# Substitutions in a minibinder against an HxlR family regulator

The target is an HxlR family transcriptional regulator from Pseudomonadota, possibly just one domain of it. Its site is largely helical, with a short loop and a mixture of hydrophobic and charged side chains. All structures and effects on binding described here come from prediction, and none from laboratory measurement.

Target sequence: MEPGSIDTDWREDCAPRRTMEIFATKWTSMILHTLHAQHGGAARNGVLLRSLPGISKKMLVQTLREMEDSGLIDRHVESTVPPAVEYSLTPLGRRFVDLVETVYAWGRANADALDQLQARATSRRNR

Starting binder, 90 residues: SEVEEVIEEIFERLSELARKNPFVFIMGINFFFEVLSGRYRRRGKSIEDVLEEERREFEEMAEILGFSEEDRRDFEELLRLIRRLYRARQ

Backbone model:
């Protein structure tokens, strides 16, 4: 029987995956990073969709709503024709970017430790 | 305001944890976002449910990774602050 019903712990080459799955959703941290690093803290929906390969429109909209509800971003409807929706980092969102950057830096510096943790967890389950 | 004060305390604690024990730090960030986003509500859980779940998950990791008593106290304080933030935002 495959242990495939557990998303993160079963594969030994999972260091990048474990880093992403430590966050409840990788898309939140990737959107925060993208807004901060690539777009000066603001971007339109379509730009975000193109900047994040692999995200579905449904997932993007859901994630943006969660981020808005949490106070990490603000949503603006511009009075252009046609109207455009833009998202921007709040002060709280920018502080959360700092936390995300720290996690990524830790993951890079500690990739071997993450691999060892995964191997130990797999060994415990197989006993 | 109380919300702002609690947020500042949470960030201060997380910054300290990043230097002390990166695994506790990462667990703290994940839980902070879970509560801040309200994601747990879509799973039909109360704030008390997810606090209890997080304590259980933390103890499992503490056993596996050998977290110190200081790590345990730091994490419990972080959970207390996050619960306080939740209540202040209601």
């Amino acid at each position: 029987m495959e242990p495939g019903s557990i998303d993160t712990d079963w594969r030994e080459d999972c260091a990048p995956r474990r880093t992403m799955e430590i966050f409840a959703t990788k898309w939140t941290s990737m959107i925060l990073h993208t807004l901060h690093a690539q777009h000066g803290g603001a971007a339109r929906n379509g730009v975000l969709l193109r900047s994040l390969p692999g995200i579905s429109k449904k997932m993007l909209v859901q994630t943006l709503r969660e981020m808005e509800d949490s106070g990490l971003i603000d949503r603006h409807v511009e009075s252009t024709v046609p109207p455009a929706v833009e998202y921007s980092l709040t002060p709280l969102g920018r502080r959360f970017v700092d936390l995300v950057e720290t996690v990524y830096a830790w993951g890079r510096a500690n990739a071997d430790a993450l691999d060892q943790l995964q191997a130990r967890a797999t060994s415990r389950r197989n006993r | 305001s109380e919300v702002e004060e609690v947020i500042e305390e949470i960030f201060e604690r997380l910054s300290e944890l990043a230097r002390k024990n990166p695994f506790v730090f990462i667990m703290g960030i994940n839980f902070f976002f879970e509560v801040l986003s309200g994601r747990y509500r879509r799973r039909g859980k109360s704030i008390e449910d997810v606090l209890e779940e997080e304590r259980r998950e933390f103890e499992e990791m503490a056993e596996i990774l050998g977290f110190s008593e200081e790590d345990r106290r730091d994490f419990e304080e972080l959970l207390r602050l996050i619960r306080r933030l939740y209540r202040a935002r209601q």

Each design is made from the incumbent, the best binder so far, and compared with it.

## 1. F23→Y and I26→V

With F23→Y and I26→V, the binder is predicted to be tighter than the starting design. Both positions lie in helix 2. Binder residue 23 keeps target L117 and trades W106 for A113. The smaller V26 gives up target V103, retains W106 and adds I22, F23 and L117. Trimming that side chain may let the helix settle differently, but neither substitution can be credited alone. The pair becomes the incumbent.

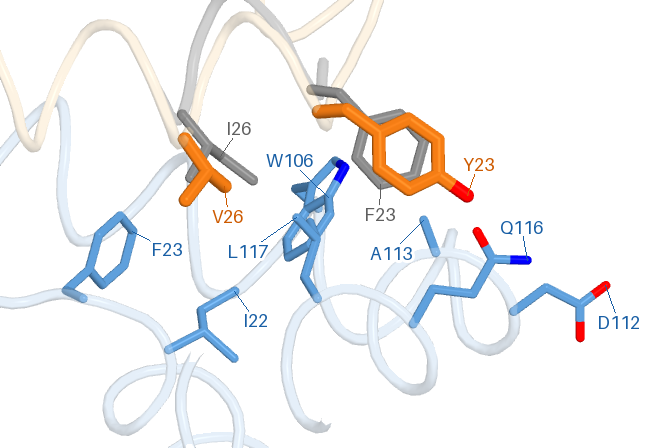
Close-up of F23→Y and I26→V with target I22, F23, W106, A113 and L117, showing old side chains in gray, new ones in orange and target residues in blue. Each close-up shows one of several predicted models, with close polar atoms joined by dashes; the discussion ignores those that don't recur across predictions.

## 2. F33→S

Consider F33→S. Relative to the incumbent, predicted affinity is sharply lowered. The binder's F33, in helix 2, rests against target T25 and T28, and with serine there the complex cannot be modelled reliably. A small hydroxyl side chain presumably leaves empty the space the ring filled, so phenylalanine stays.

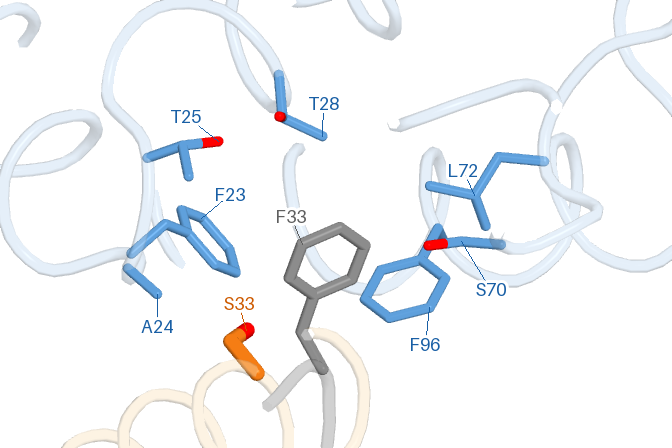
F33→S beside target T25, T28, S70 and L72.

## 3. I29→F

I29→F is predicted to leave complex formation essentially unaffected. In helix 2, isoleucine touches target F23 and L99; phenylalanine keeps both and also reaches T25, F96 and V103. The wider contact brings no evident benefit, perhaps because accommodating the ring has its own cost. The incumbent keeps I29.

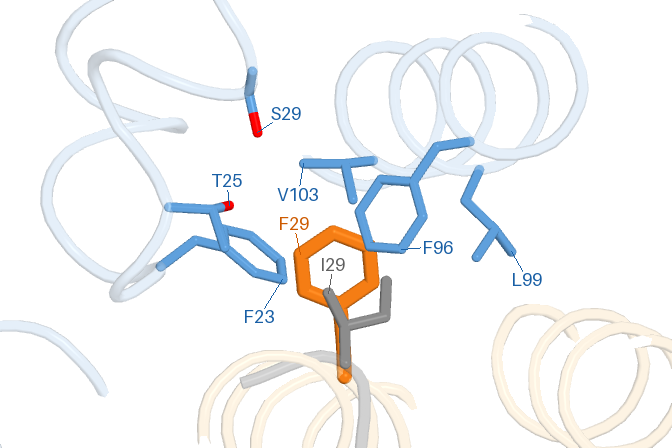
I29→F among target F23, T25, F96, L99 and V103.

## 4. N30→L

With N30→L, the binder is expected to be looser than the incumbent. This helix 2 asparagine lies against target F23 and hydrogen bonds to the backbone of A24. Leucine is similar in size but cannot make that bond, which may explain why no dependable binding arrangement emerges. Asparagine is retained.

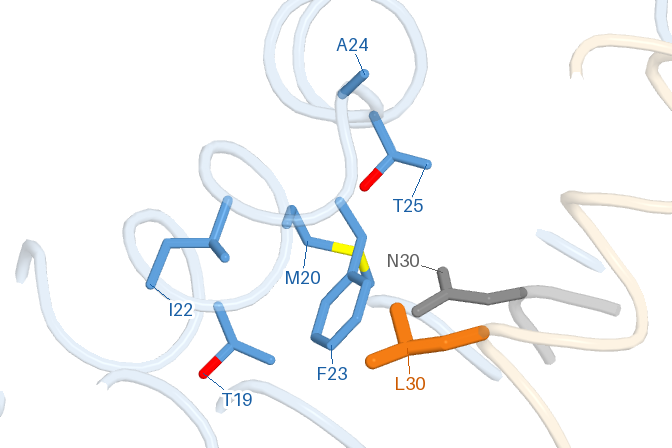
N30→L next to target F23, A24 and T25.

## 5. E8→K and R42→Q

Take E8→K together with R42→Q. Computed affinity falls relative to the incumbent, and the binder's placement becomes uncertain. E8 in helix 1 forms a salt bridge with target R95, and R42 in helix 3 forms one with target E66. Lysine brings a like charge toward R95, while glutamine offers E66 no charge. Either could be responsible, and neither is kept.

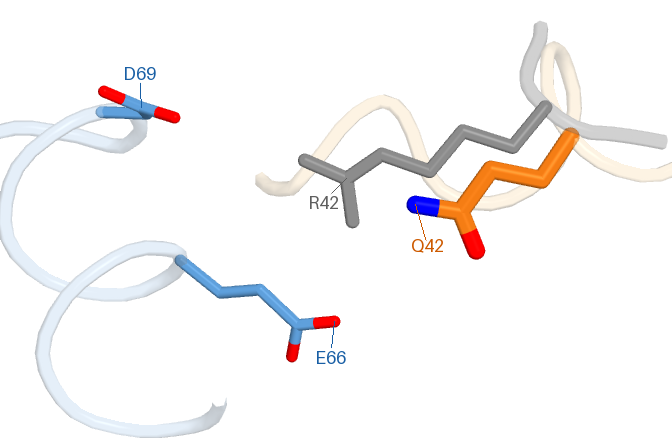
R42→Q with target E66 and D69.

## 6. E8→Q and F11→N

E8→Q with F11→N is predicted to disfavor complex formation strongly. On helix 1, glutamine removes the charge that pairs with target R95, and asparagine replaces a ring nestled against R95, F96 and L99. No trustworthy docking remains. Losing charge pairing and hydrophobic burial together is a plausible cause, though their shares cannot be separated here. Both are discarded.

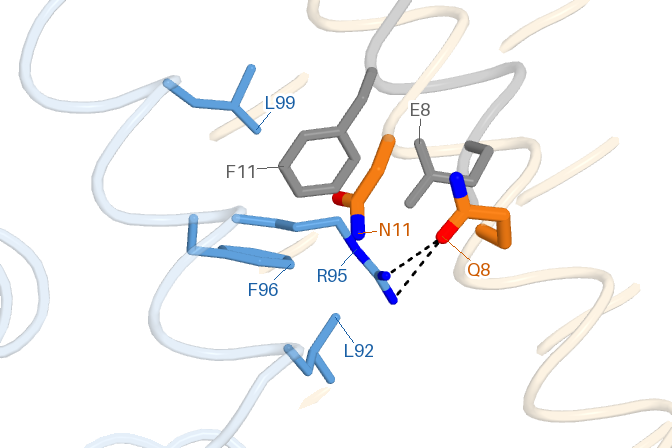
E8→Q and F11→N facing target L92, R95, F96 and L99.

## 7. R42→H

With R42→H, the binder is predicted to be looser than the incumbent, and its position on the target is poorly defined. Histidine is shorter than arginine and mostly neutral at physiological pH, so it is unlikely to sustain the salt bridge from helix 3 to target E66. This single substitution suggests that R42 matters in its own right, and it stays.

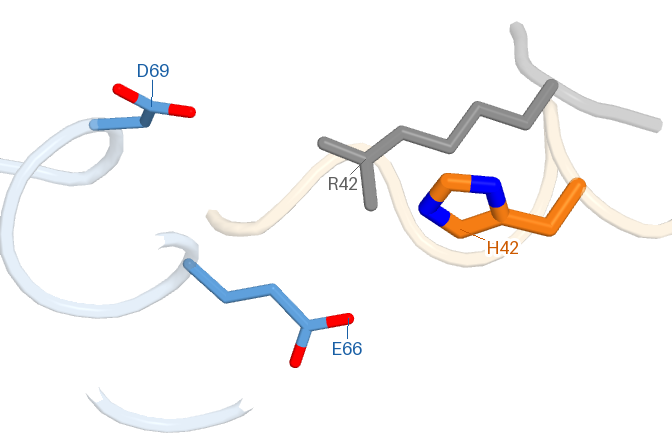
R42→H near target E66 and D69.

## 8. F11→Q

Consider F11→Q. Expected affinity drops far below the incumbent's, with no reliable model of the complex. The binder's E8 is intact this time, so replacing the helix 1 ring is enough to do the damage. An amide is probably a poor partner for the greasy surface of target F96 and L99 and the aliphatic stem of R95. F11 remains.

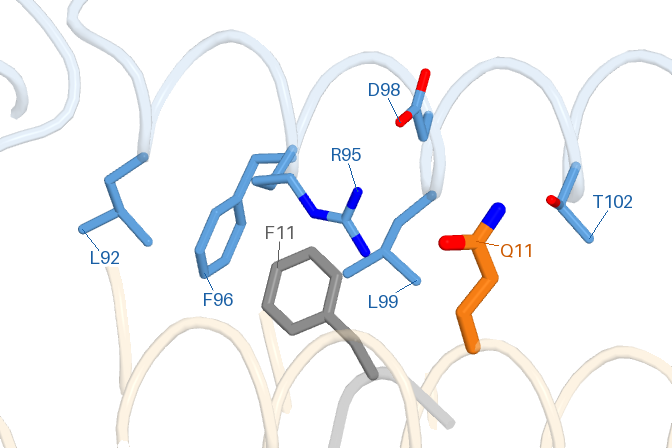
F11→Q against target L92, R95, F96 and L99.

## 9. P22→I

P22→I is predicted to favor complex formation. Near the start of binder helix 2, both side chains touch target W106, so the local contact alone does not explain the gain. Further along, V26 picks up target V103, and N30 now touches and hydrogen bonds to T25. Meanwhile binder I29 and N30 leave target F23, and I7 leaves L92. Removing proline's backbone constraint may let the helix reseat. This design becomes the incumbent.

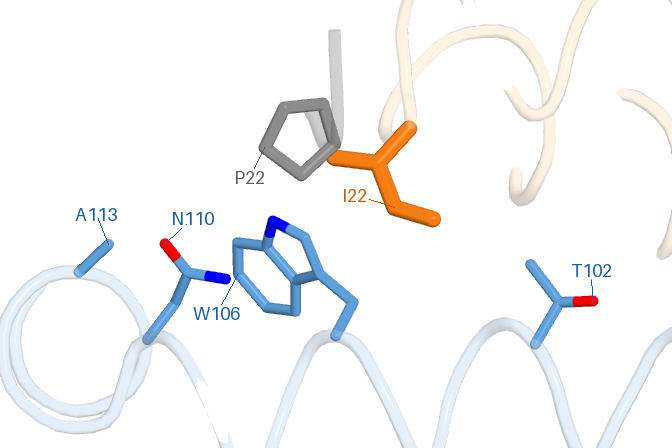
P22→I beside target T102, W106, N110 and A113.

## 10. I29→F

With I29→F on this new background, the binder is expected to be looser than the incumbent. Isoleucine here touches only target L99, and phenylalanine adds F96 and V100. However, binder F25 loses target T102, V26 loses V103 and I64 loses R120. The ring seems to gain its contacts at other residues' expense, and it is not adopted.

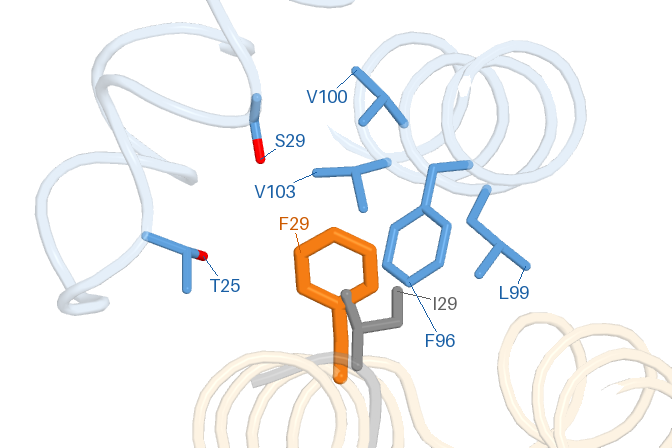
I29→F with target F96, L99, V100 and V103.

## 11. F11→W and I22→M

Take F11→W and I22→M together. Predicted affinity is greatly lowered, and the binder finds no well-defined seat. In the incumbent, F11 fits among target L92, R95, F96 and L99, while binder I22 leans on W106. Tryptophan may be too bulky for the first site, or flexible methionine may suit the second poorly. The pair cannot tell us which, and both are dropped.

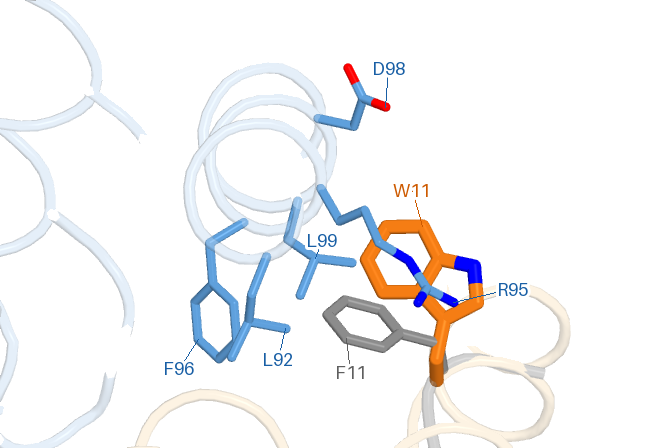
F11→W among target L92, R95, F96 and L99.

## 12. N30→D

N30→D is expected to favor complex formation. Asparagine touches and hydrogen bonds to target T25. Aspartate keeps a bond to T25, adds bonds to the backbone of A24 and T25, and lies against F23 and A24; binder I29 also regains target F23. Both carboxylate oxygens can accept hydrogen bonds, which probably suits the backbone NH groups of this loop. D30 joins the incumbent.

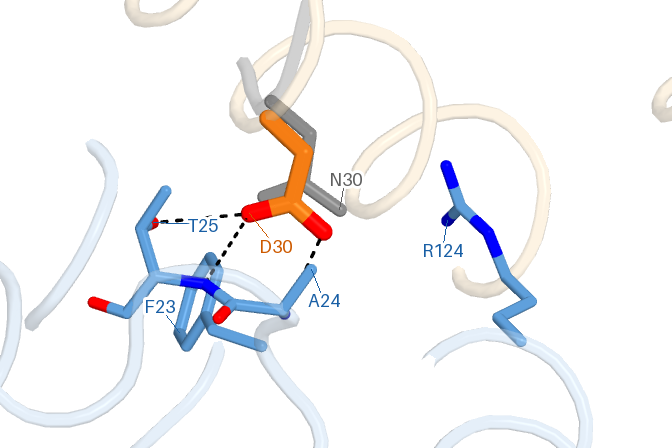
N30→D at target F23, A24 and T25.

## 13. I29→F

With I29→F alongside D30, the binder is predicted to be looser than the incumbent. The ring keeps target F23 and L99 and adds F96 and V100. Elsewhere, binder A18 gains target T102, F25 gains F23, and S37 makes a backbone hydrogen bond to S70. Yet F25 again loses target T102, and V26 loses V103. The extra bulk appears to rearrange the interface without profit, so I29 stays.

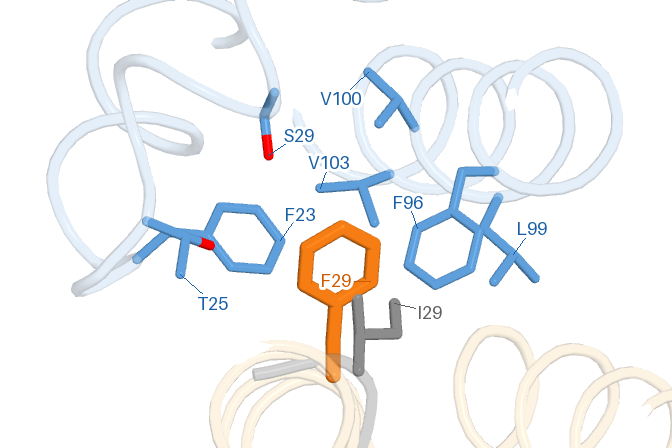
I29→F surrounded by target F23, F96, L99, V100 and V103.

## 14. M27→Y and D30→V

Consider M27→Y with D30→V, both in helix 2. Relative to the incumbent, modelled affinity is sharply lowered. Residue 27 switches from target R120 to F23. Valine still touches target F23 but loses A24 and all of aspartate's hydrogen bonds, and binder I29 slips off F23. The missing bonds are a likely cause, although tyrosine may contribute. Neither substitution is carried forward.

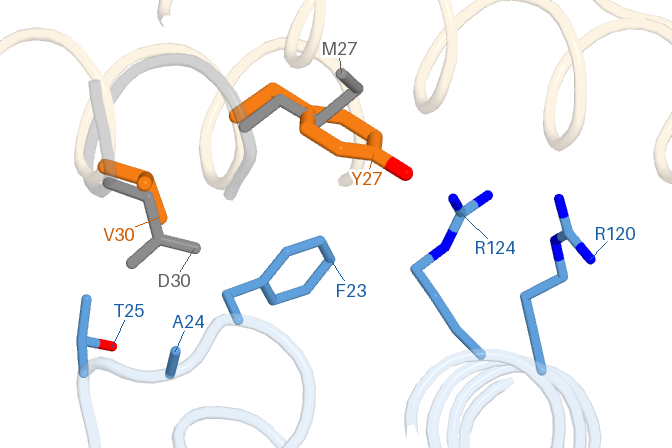
M27→Y and D30→V with target F23, A24, T25 and R120.

## 15. R39→D

R39→D is predicted to disfavor complex formation strongly. From helix 3, arginine lies along target E66 and forms a salt bridge with it. Aspartate is much shorter and carries the same charge as E66, so attraction presumably turns to repulsion. The resulting complex is too uncertain to read contacts from, and R39 is kept.

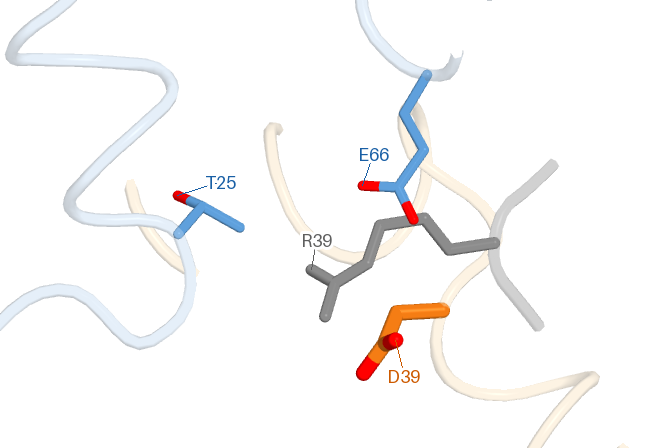
R39→D near target T25 and E66.

## 16. D30→S

With D30→S, the binder is expected to be far looser than the incumbent. Serine only grazes target T25, and aspartate's hydrogen bonds to the loop disappear. Binder I29 also loses target F23, and F33 loses T25. Polarity alone seems insufficient here: the side chain probably needs aspartate's reach and acceptor geometry. D30 stays.

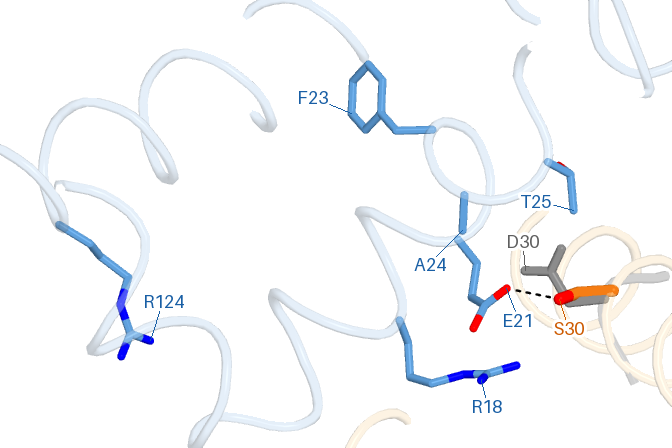
D30→S beside target F23, A24 and T25.

## 17. E57→F

Consider E57→F. Predicted affinity is lowered relative to the incumbent. This helix 4 glutamate forms salt bridges with target R120 and R124. Phenylalanine still lies against R124 but gives up the charge pairing, and a ring against arginine apparently does not make up the difference. Glutamate is retained.

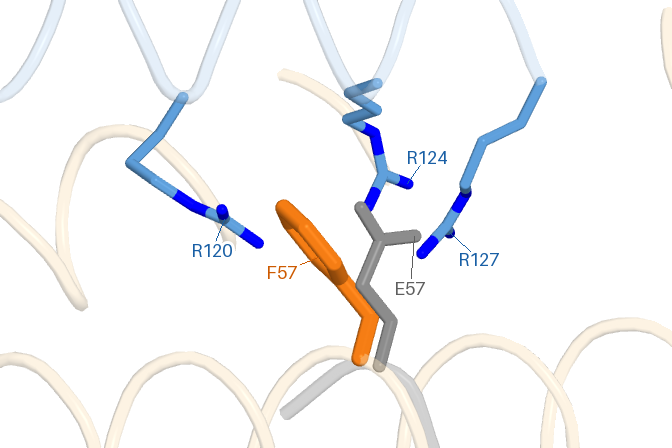
E57→F with target R120, R124 and R127.

## 18. F25→L

F25→L is predicted to favor complex formation. In helix 2, phenylalanine spans target L99, T102 and V103, whereas leucine touches only V103. Some distance away, binder R39 gains contact with target T25. The shorter contact list does not readily explain the improvement, though a smaller hydrophobic side chain may let the helix sit more comfortably. L25 enters the incumbent.

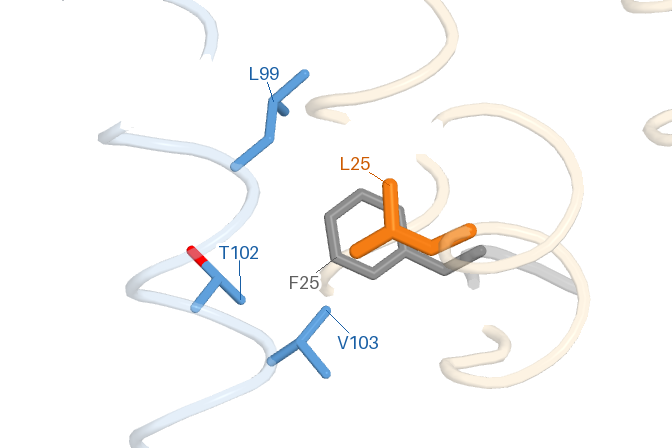
F25→L facing target L99, T102 and V103.

## 19. V26→I

With V26→I, the binder is predicted to be on par with the incumbent. Both β-branched side chains touch target I22, F23 and V103, so the extra carbon appears to be tolerated without adding anything. Valine is therefore not essential in this background, and the incumbent is unchanged.

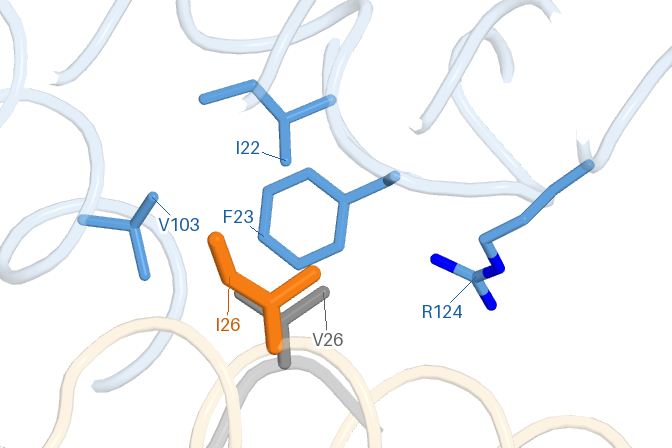
V26→I among target I22, F23 and V103.

## What this target wants from a binder

The best binder overall is design 18, carrying P22→I, F23→Y, F25→L, I26→V and N30→D. Its predicted binding is far better than that of the starting design, and its interface is modelled with confidence.

Final sequence: SEVEEVIEEIFERLSELARKNIYVLVMGIDFFFEVLSGRYRRRGKSIEDVLEEERREFEEMAEILGFSEEDRRDFEELLRLIRRLYRARQ

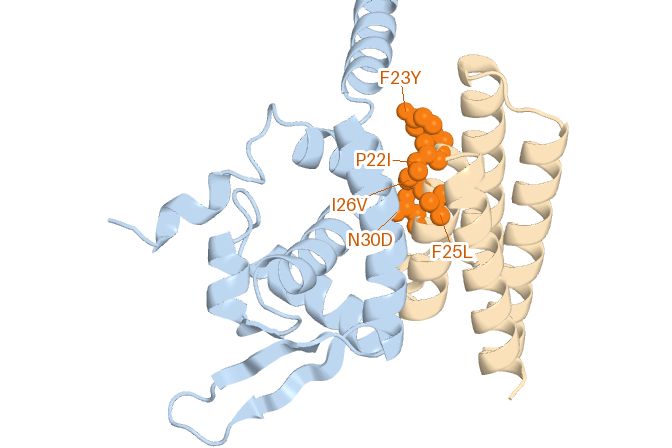
The whole final complex, with the target in pale blue, the binder in pale orange and side chains that differ from the start as orange spheres.

The predictions favor a hydrophobic face built from helices 1 and 2. Phenylalanine suits binder position 11, against target L92, R95, F96 and L99, and position 33, against a patch including T25, T28 and L72. Between these anchors, moderate aliphatic side chains do well: isoleucine at 22 by target W106, leucine at 25 by V103, valine or isoleucine at 26, and isoleucine at 29. Binder Y23 meets target L117, though its contribution is never isolated.

The favored polar contacts are specific. Aspartate at binder position 30 hydrogen bonds to the target's loop at A24 and T25. Arginines at 39 and 42 pair with target E66, with R42 also reaching D69 in the final complex, and glutamate at 57 is preferred to phenylalanine near target R120 and R124. Binder E8 pairs with target R95, but is only ever changed alongside another residue.

The predictions argue against polar replacements for the aromatic anchors, serine or hydrophobic side chains at 30, and removing or reversing the paired charges. They also discourage phenylalanine at 25 and 29, where a ring touches more of the target without improving the expected affinity.